User: The target is a PDZ domain-containing protein from Euteleostomi: MSKVIQKKNHWITKVNDCLVIRGACRELNVDLRGGAEHGEFAYIGQVREDAVVYQDGKLCEGELLLEVEGLPVSGLPLYDILNVIKFCKDPVRLKTVRQAGSLEFSPGIDMKPA

The starting binder is a nanobody: QVQLVETGGGLVQPGGSLRLSCTASGFTYSDRSSNWVRQAPGKGLEWLSSIWLENGLTTYADSVKGRFTISRDNAKNTLYLQMNSLQPDDTAVYFCARLVTDPNGESYLYWGQGTQVTVSS

This is the structural model for those sequences.
């Protein structure tokens, strides 16, 4: 009847580092959602896989957006994050993380314990 | 050996106060940002507050602004959340989340296991 009690006190997730080259229209082709105005970290929405161009790395839907061009973006409204991206040169550097597997920041997002 | 330990949760009456702590040990990496989030029963995670190490800037979700205060003691490597005027809606598991960079330049997001806060008469 009793279960072995899990002993881990924390989770760890390695941050994904990604360089995106915008197309001729200067579009990221990656939807960003969330932000401080919604009580959320910003996160990656739909990725237009037929249009997005990576110089390095990849983005996956549901990843939390942690940095843009070295600027930590937790606690910023989405509008401010989009403005930072608007004024970047290509490639745009994004740092993201998958959420912990036992925690759900958004429905359907999995992350593993450390 | 890395540990991230949250303390300070418990049962309080409406209008009460609690101070949560999140202490890191076993690593010497620099924090980039530190965050508090919570998860109420049956709901997703809600971001509450952030503090940025490099400039000390703090930000708060509207739901807690004016009632909660994030702070950090660098000498003790400890993140705090002072919670005042607690309401039953604040009942949740509270997590700290710390973005750090190791000496090789790799970044990691650390999470605690959470501490329960229950606001009930």
């Amino acid at each position: 009847m009793s279960k072995v009690i899990q002993k881990k006190n924390h989770w760890i997730t390695k941050v994904n580092d990604c360089l995106v080259i915008r197309g001729a229209c200067r579009e990221l082709n990656v939807d960003l959602r969330g932000g401080a105005e919604h009580g959320e970290f910003a996160y990656i929405g739909q990725v237009r896989e037929d249009a997005v161009v990576y110089q390095d790395g990849k983005l996956c839907e549901g990843e939390l957006l942690l940095e843009v061009e070295g600027l930590p973006v937790s606690g910023l409204p989405l509008y401010d994050i989009l403005n930072v991206i608007k004024f970047c040169k290509d490639p745009v550097r994004l740092k993201t993380v998958r959420q912990a597997g036992s925690l759900e920041f958004s429905p359907g997002i999995d992350m593993k314990p450390a | 050996q890395v540990q991230l330990v949250e303390t300070g949760g418990g049962l309080v009456q409406p209008g009460g106060s609690l101070r949560l702590s999140c202490t890191a040990s076993g690593f010497t990496y620099s924090d980039r940002s530190s965050n508090w989030v919570r998860q109420a029963p049956g709901k997703g995670l809600e971001w509450l507050s952030s503090i940025w190490l490099e400039n000390g800037l703090t930000t708060y979700a509207d739901s807690v602004k004016g009632r909660f205060t994030i702070s950090r003691d660098n000498a003790k490597n400890t993140l705090y959340l002072q919670m005042n005027s607690l309401q039953p809606d604040d009942t949740a598991v509270y997590f700290c989340a710390r973005l750090v960079t190791d000496p090789n330049g790799e970044s990691y997001l650390y999470w605690g296991q959470g501490t329960q806060v229950t606001v009930s008469s």

Where does it sit?

Advisor: All structures and effects here are computational predictions, untested by experiment. Numbering is sequential along each chain, not an antibody scheme.

The nanobody's CDR3 and the following framework run alongside the target, with binder S107, L109, W111 and Q113 making backbone hydrogen bonds to target V15, T13, W11 and N9. Binder L99 rests against target L66 and E67, and binder R32 forms a salt bridge with that glutamate. Binder N35, V37 and W47 gather around target F41, while CDR2 meets the target loop spanning L71 to L76.

Each mutant is made from the incumbent, the best nanobody so far, and compared with it.

User: What does S34L do in CDR1?

Advisor: S34 has no stable contact with the target, and the mutant ranks about level with the start. Leucine finds no partner either, although the pose shifts: binder W47, A61 and D62 gain contacts with target L64, F41 and G39 respectively, while binder V37 leaves F41. Serine stays.

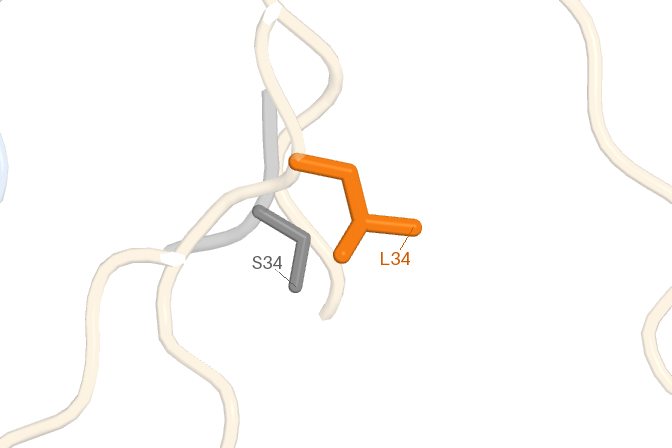
S34L has no target residue near enough to draw; close-ups show the old side chain in gray, the new one in orange and target residues in blue. Here and below, any dashes link polar atoms that lie close in one sampled model; the text goes by what most predictions agree on, which may be fewer bonds.

User: What about L109N in CDR3?

Advisor: L109 pairs its backbone with target T13 and leans against target V97. The mutant scores below the incumbent and is dropped. Its pose is too uncertain to read contacts from, so the idea that this spot prefers a nonpolar side chain is only an inference.

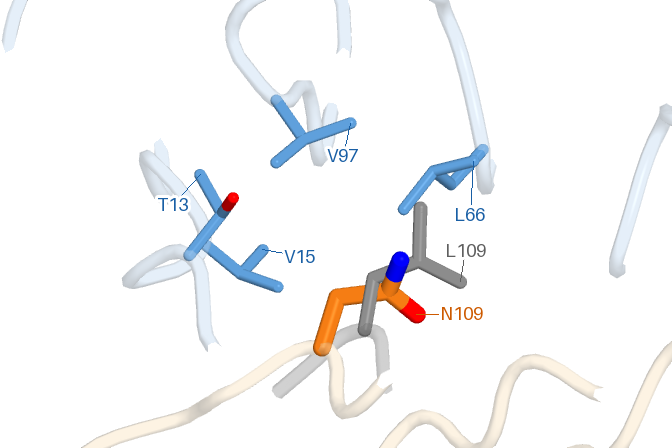
L109N is shown with target T13, V15, L66 and V97.

User: How does S107E fare?

Advisor: S107, in CDR3, touches target V15 and shares a backbone hydrogen bond with it. Predicted affinity is essentially unchanged. Glutamate preserves those interactions and adds a salt bridge to target K95, but also approaches the negative target E67. Attraction and repulsion may cancel, and the mutation is not kept.

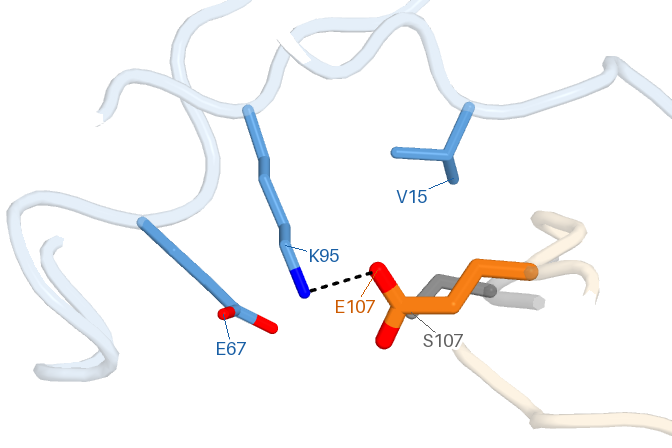
S107E appears beside target V15, E67 and K95.

User: And S30I?

Advisor: This CDR1 serine makes no lasting target contact. The mutant scores about the same as the incumbent. Isoleucine does not engage the target either, so its added nonpolar surface presumably goes unused, and the starting design remains.

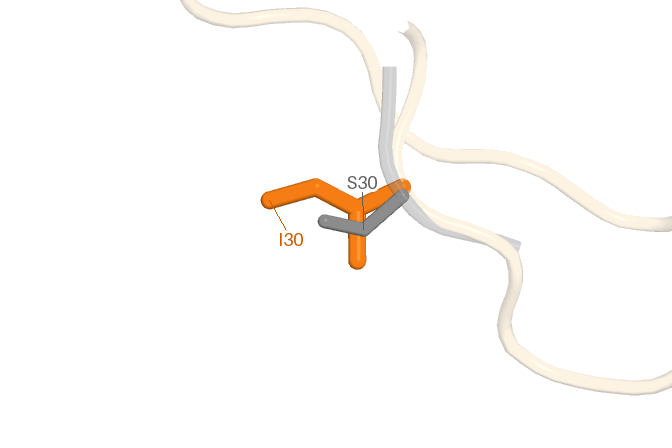
S30I is shown with no target residue within drawing range.

User: What happens with L99F?

Advisor: L99, in CDR3, lies against target L66 and E67. Predicted affinity increases greatly, making this mutant the incumbent. Phenylalanine retains those neighbors and reaches target V15, while binder S50 gains contact with target S74. The larger, flat ring probably covers a nonpolar patch that leucine only partly fills.

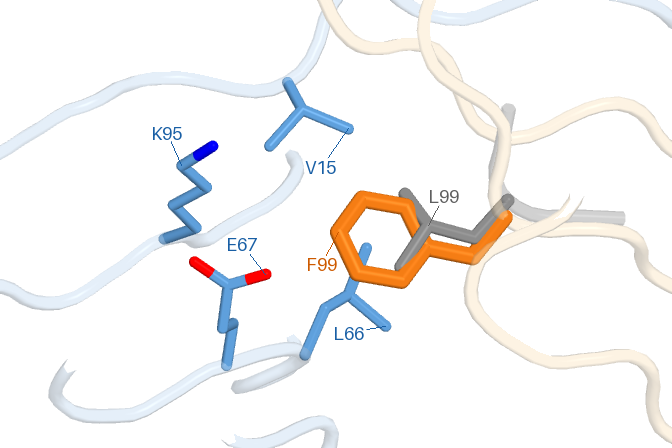
L99F is shown among target V15, L66, E67 and K95.

User: What does E106D do?

Advisor: E106, in CDR3, forms a salt bridge with target K14. The ranking hardly moves. The shorter aspartate still touches K14 but loses the bridge, which suggests that this charge pair contributes little. Glutamate is retained.

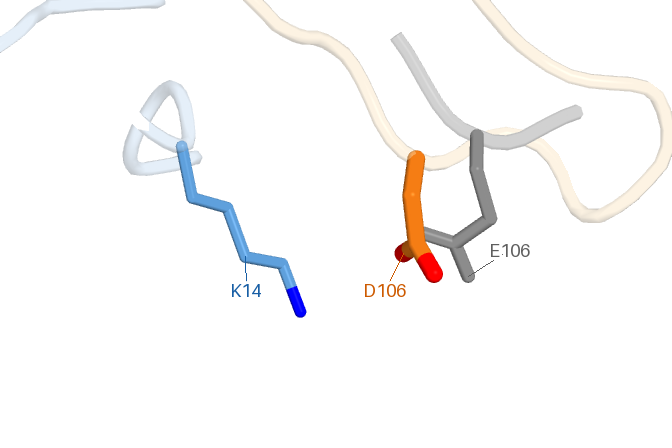
E106D appears next to target K14.

User: How does L109N behave with F99 in place?

Advisor: L109 again starts beside target V97, its backbone bonded to target T13. The mutation is predicted to weaken binding and is discarded. Asparagine holds those contacts and also touches target L66, while binder S50 loses target S74. A polar amide is probably costly to bury against leucine and valine, whose side chains cannot replace its hydrogen bonds to water.

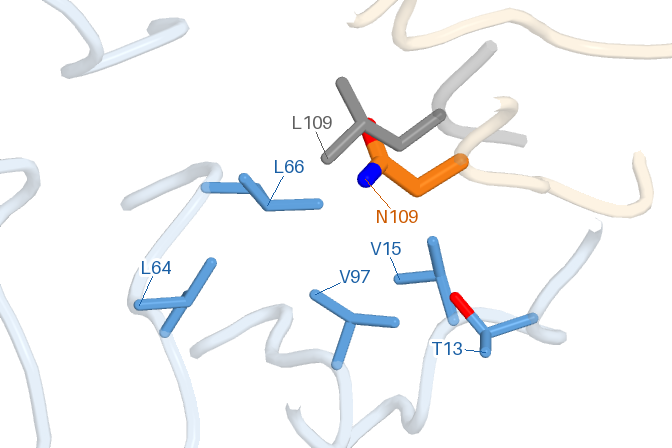
L109N is drawn with target T13, V15, L64, L66 and V97.

User: What about W52N in CDR2?

Advisor: W52 lies against target L71 and L76 and hydrogen-bonds to the backbone of target S74. This mutant ranks better, so W52N joins L99F in the incumbent. Asparagine instead touches target P72 and hydrogen-bonds to its backbone, and binder E54 also meets P72. A compact polar residue may let CDR2 settle more comfortably against this part of the loop.

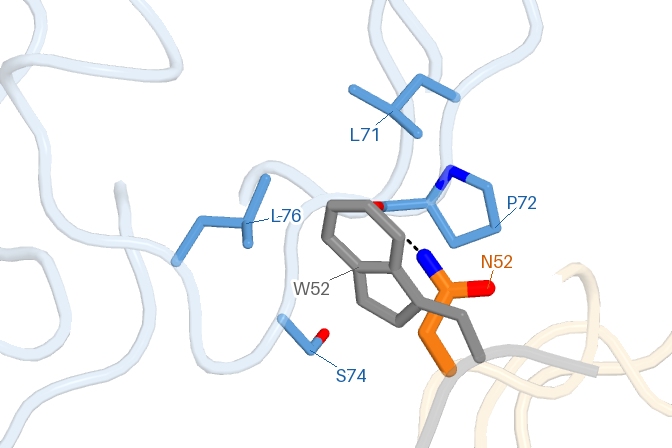
W52N is shown with target L71, P72, S74 and L76.

User: What is the effect of R32Y?

Advisor: In the incumbent, R32 of CDR1 forms a salt bridge with target E67, hydrogen-bonds to the backbone of target G70 and touches target P72, with the positive target K95 nearby. The mutant scores far below the incumbent. Tyrosine keeps only the P72 contact, and binder N52 and E54 both lose hold of that proline. Removing the charged anchor seems to unsettle CDR2 too, and arginine stays.

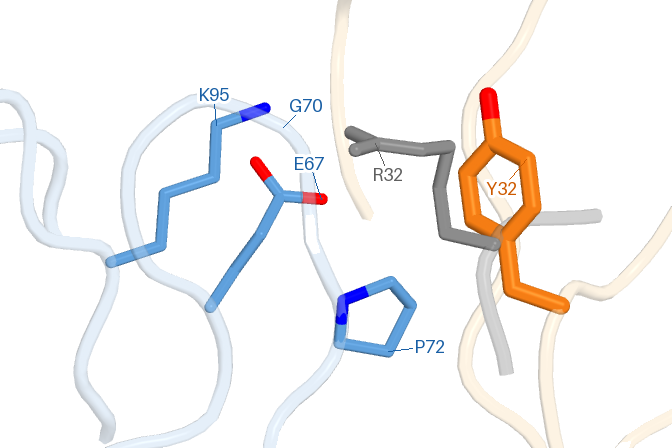
R32Y appears with target E67, G70, P72 and K95.

User: And F99V?

Advisor: F99 spans target V15, L66 and E67. Predicted affinity decreases with valine, so the incumbent stands. Valine reaches only L66, and binder R32 loses contact with target P72. The side chain is probably too short to cover the patch.

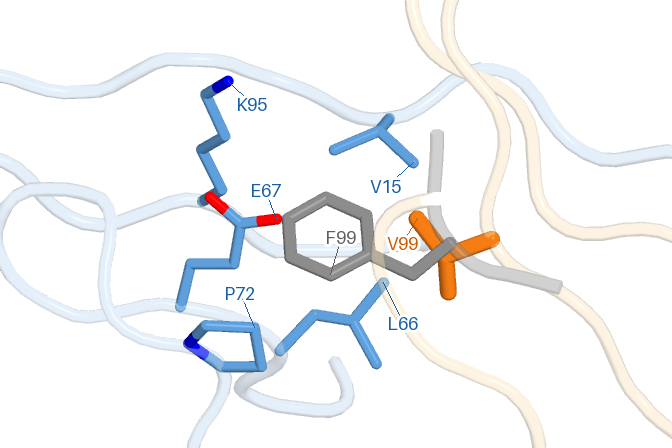
F99V is drawn with target V15, L66, E67, P72 and K95.

User: What does R32A do?

Advisor: R32 engages target E67, G70 and P72. Replacing it with alanine is expected to reduce affinity sharply, and the mutation is rejected. Alanine merely grazes P72, binder N52 loses its hold there, and binder N35 leaves target F41. Binder S107 gains a hydrogen bond to target K95 and binder W111 meets F41, but these apparently cannot make up for the missing salt bridge and other losses.

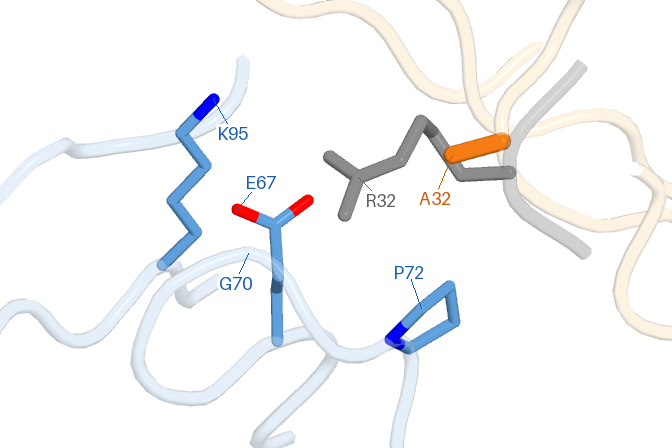
R32A is shown beside target E67, G70, P72 and K95.

User: How does F99I compare with the incumbent?

Advisor: The ring being replaced touches target V15, L66 and E67. This mutant ranks far worse, so phenylalanine stays. Isoleucine contacts only L66, and binder R32 and N52 separate from target P72, although binder V5 now touches target N9 and binder N35 hydrogen-bonds to target S74. Hydrophobicity alone seems insufficient: like valine, isoleucine branches near the backbone and lacks the ring's reach.

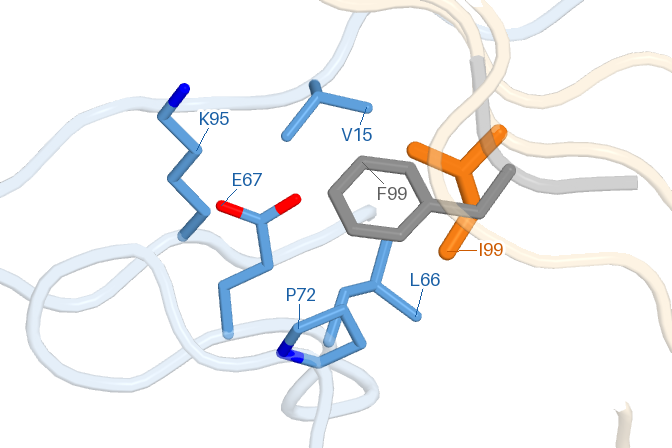
F99I appears among target V15, L66, E67, P72 and K95.

User: What about L57F?

Advisor: L57, in CDR2, only brushes target L76. Predicted affinity stays about where it is. Phenylalanine makes no persistent target contact, suggesting that the position is peripheral, and the mutation is not carried forward.

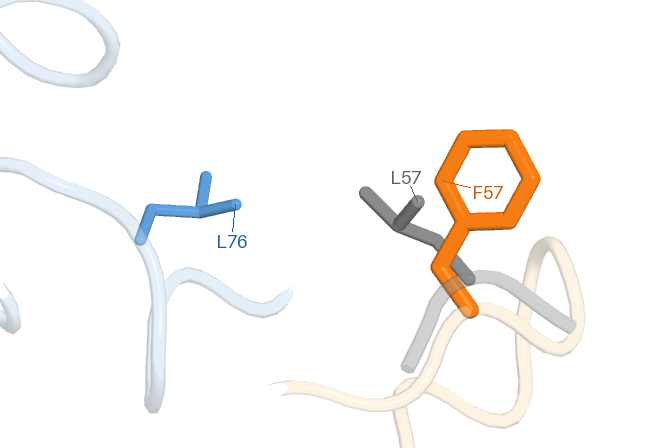
L57F is shown near target L76.

User: How does R32K fare?

Advisor: R32 pairs with target E67 and also contacts target G70 and P72. The mutant scores on a par with the incumbent, which keeps arginine. Lysine preserves the salt bridge and remains near target K95, but gives up G70 and P72. Set beside tyrosine and alanine, this suggests that a positive charge reaching E67 is what matters most here.

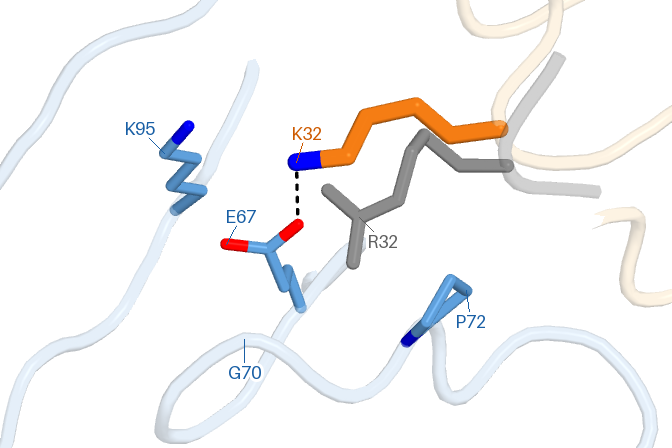
R32K is drawn with target E67, G70, P72 and K95.

User: What happens with N35F?

Advisor: N35, in CDR1, rests against target F41. The mutation is predicted to weaken binding greatly and is dropped. Phenylalanine still touches F41, but binder N52 loses its hydrogen bond to target P72 and binder E54 loses contact there. New hydrogen bonds from binder S50 and S107 to target S74 and K95 apparently do not compensate. The bulky ring may crowd the interface and displace CDR2.

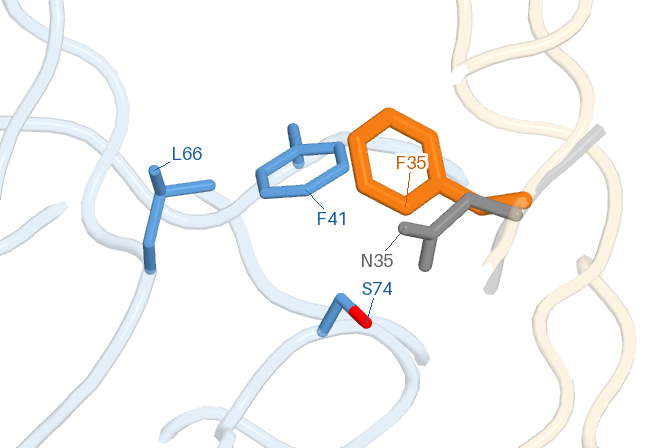
N35F appears with target F41, L66 and S74.

User: And L109F?

Advisor: L109 has its backbone bond to target T13 and its side chain against target V97. The mutation is expected to enhance affinity, and the mutant becomes the incumbent. Phenylalanine keeps those interactions and extends to target L66. Asparagine also reaches L66 yet ranks worse, so the benefit likely comes from covering this patch with a large nonpolar surface.

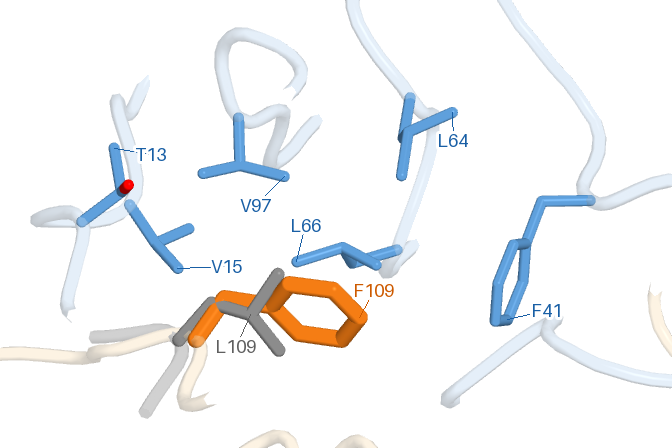
L109F is shown with target T13, V15, F41, L64, L66 and V97.

User: Which design is best overall?

Advisor: The nanobody carrying W52N, L99F and L109F ranks far better than the start, and its interface is predicted with confidence. Its sequence is: QVQLVETGGGLVQPGGSLRLSCTASGFTYSDRSSNWVRQAPGKGLEWLSSINLENGLTTYADSVKGRFTISRDNAKNTLYLQMNSLQPDDTAVYFCARFVTDPNGESYFYWGQGTQVTVSS

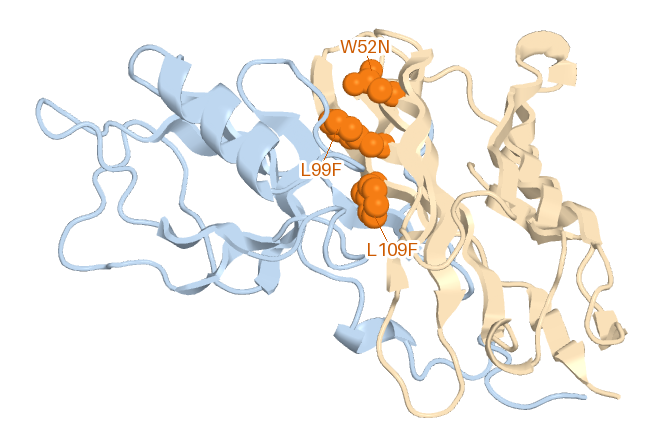
The whole final complex shows the target in pale blue and the binder in pale orange, with the side chains from W52N, L99F and L109F as orange spheres.

User: What does this target want from a binder?

Advisor: The predictions favor phenylalanine at binder positions 99 and 109, covering the nonpolar surface formed by target V15, L66 and V97. They also favor a positive charge at binder position 32, either arginine or lysine, facing target E67. At binder position 52, asparagine bonded to the backbone of target P72 is preferred over tryptophan.

The modelled interface also retains backbone pairing from binder S107, F109 and W111 to target V15, T13 and W11, along with binder V37 and W47 against target F41, though no mutation isolates what these contribute.

The predictions argue against valine or isoleucine at binder position 99, a polar amide at 109, an uncharged residue at 32 and a bulky ring in place of N35. Larger nonpolar residues at binder positions 30, 34 and 57 bring no clear gain, and neither does a salt bridge from position 107 that comes with a like charge nearby. Extra bulk is favored only where it appears to have both room and a nonpolar target surface to cover.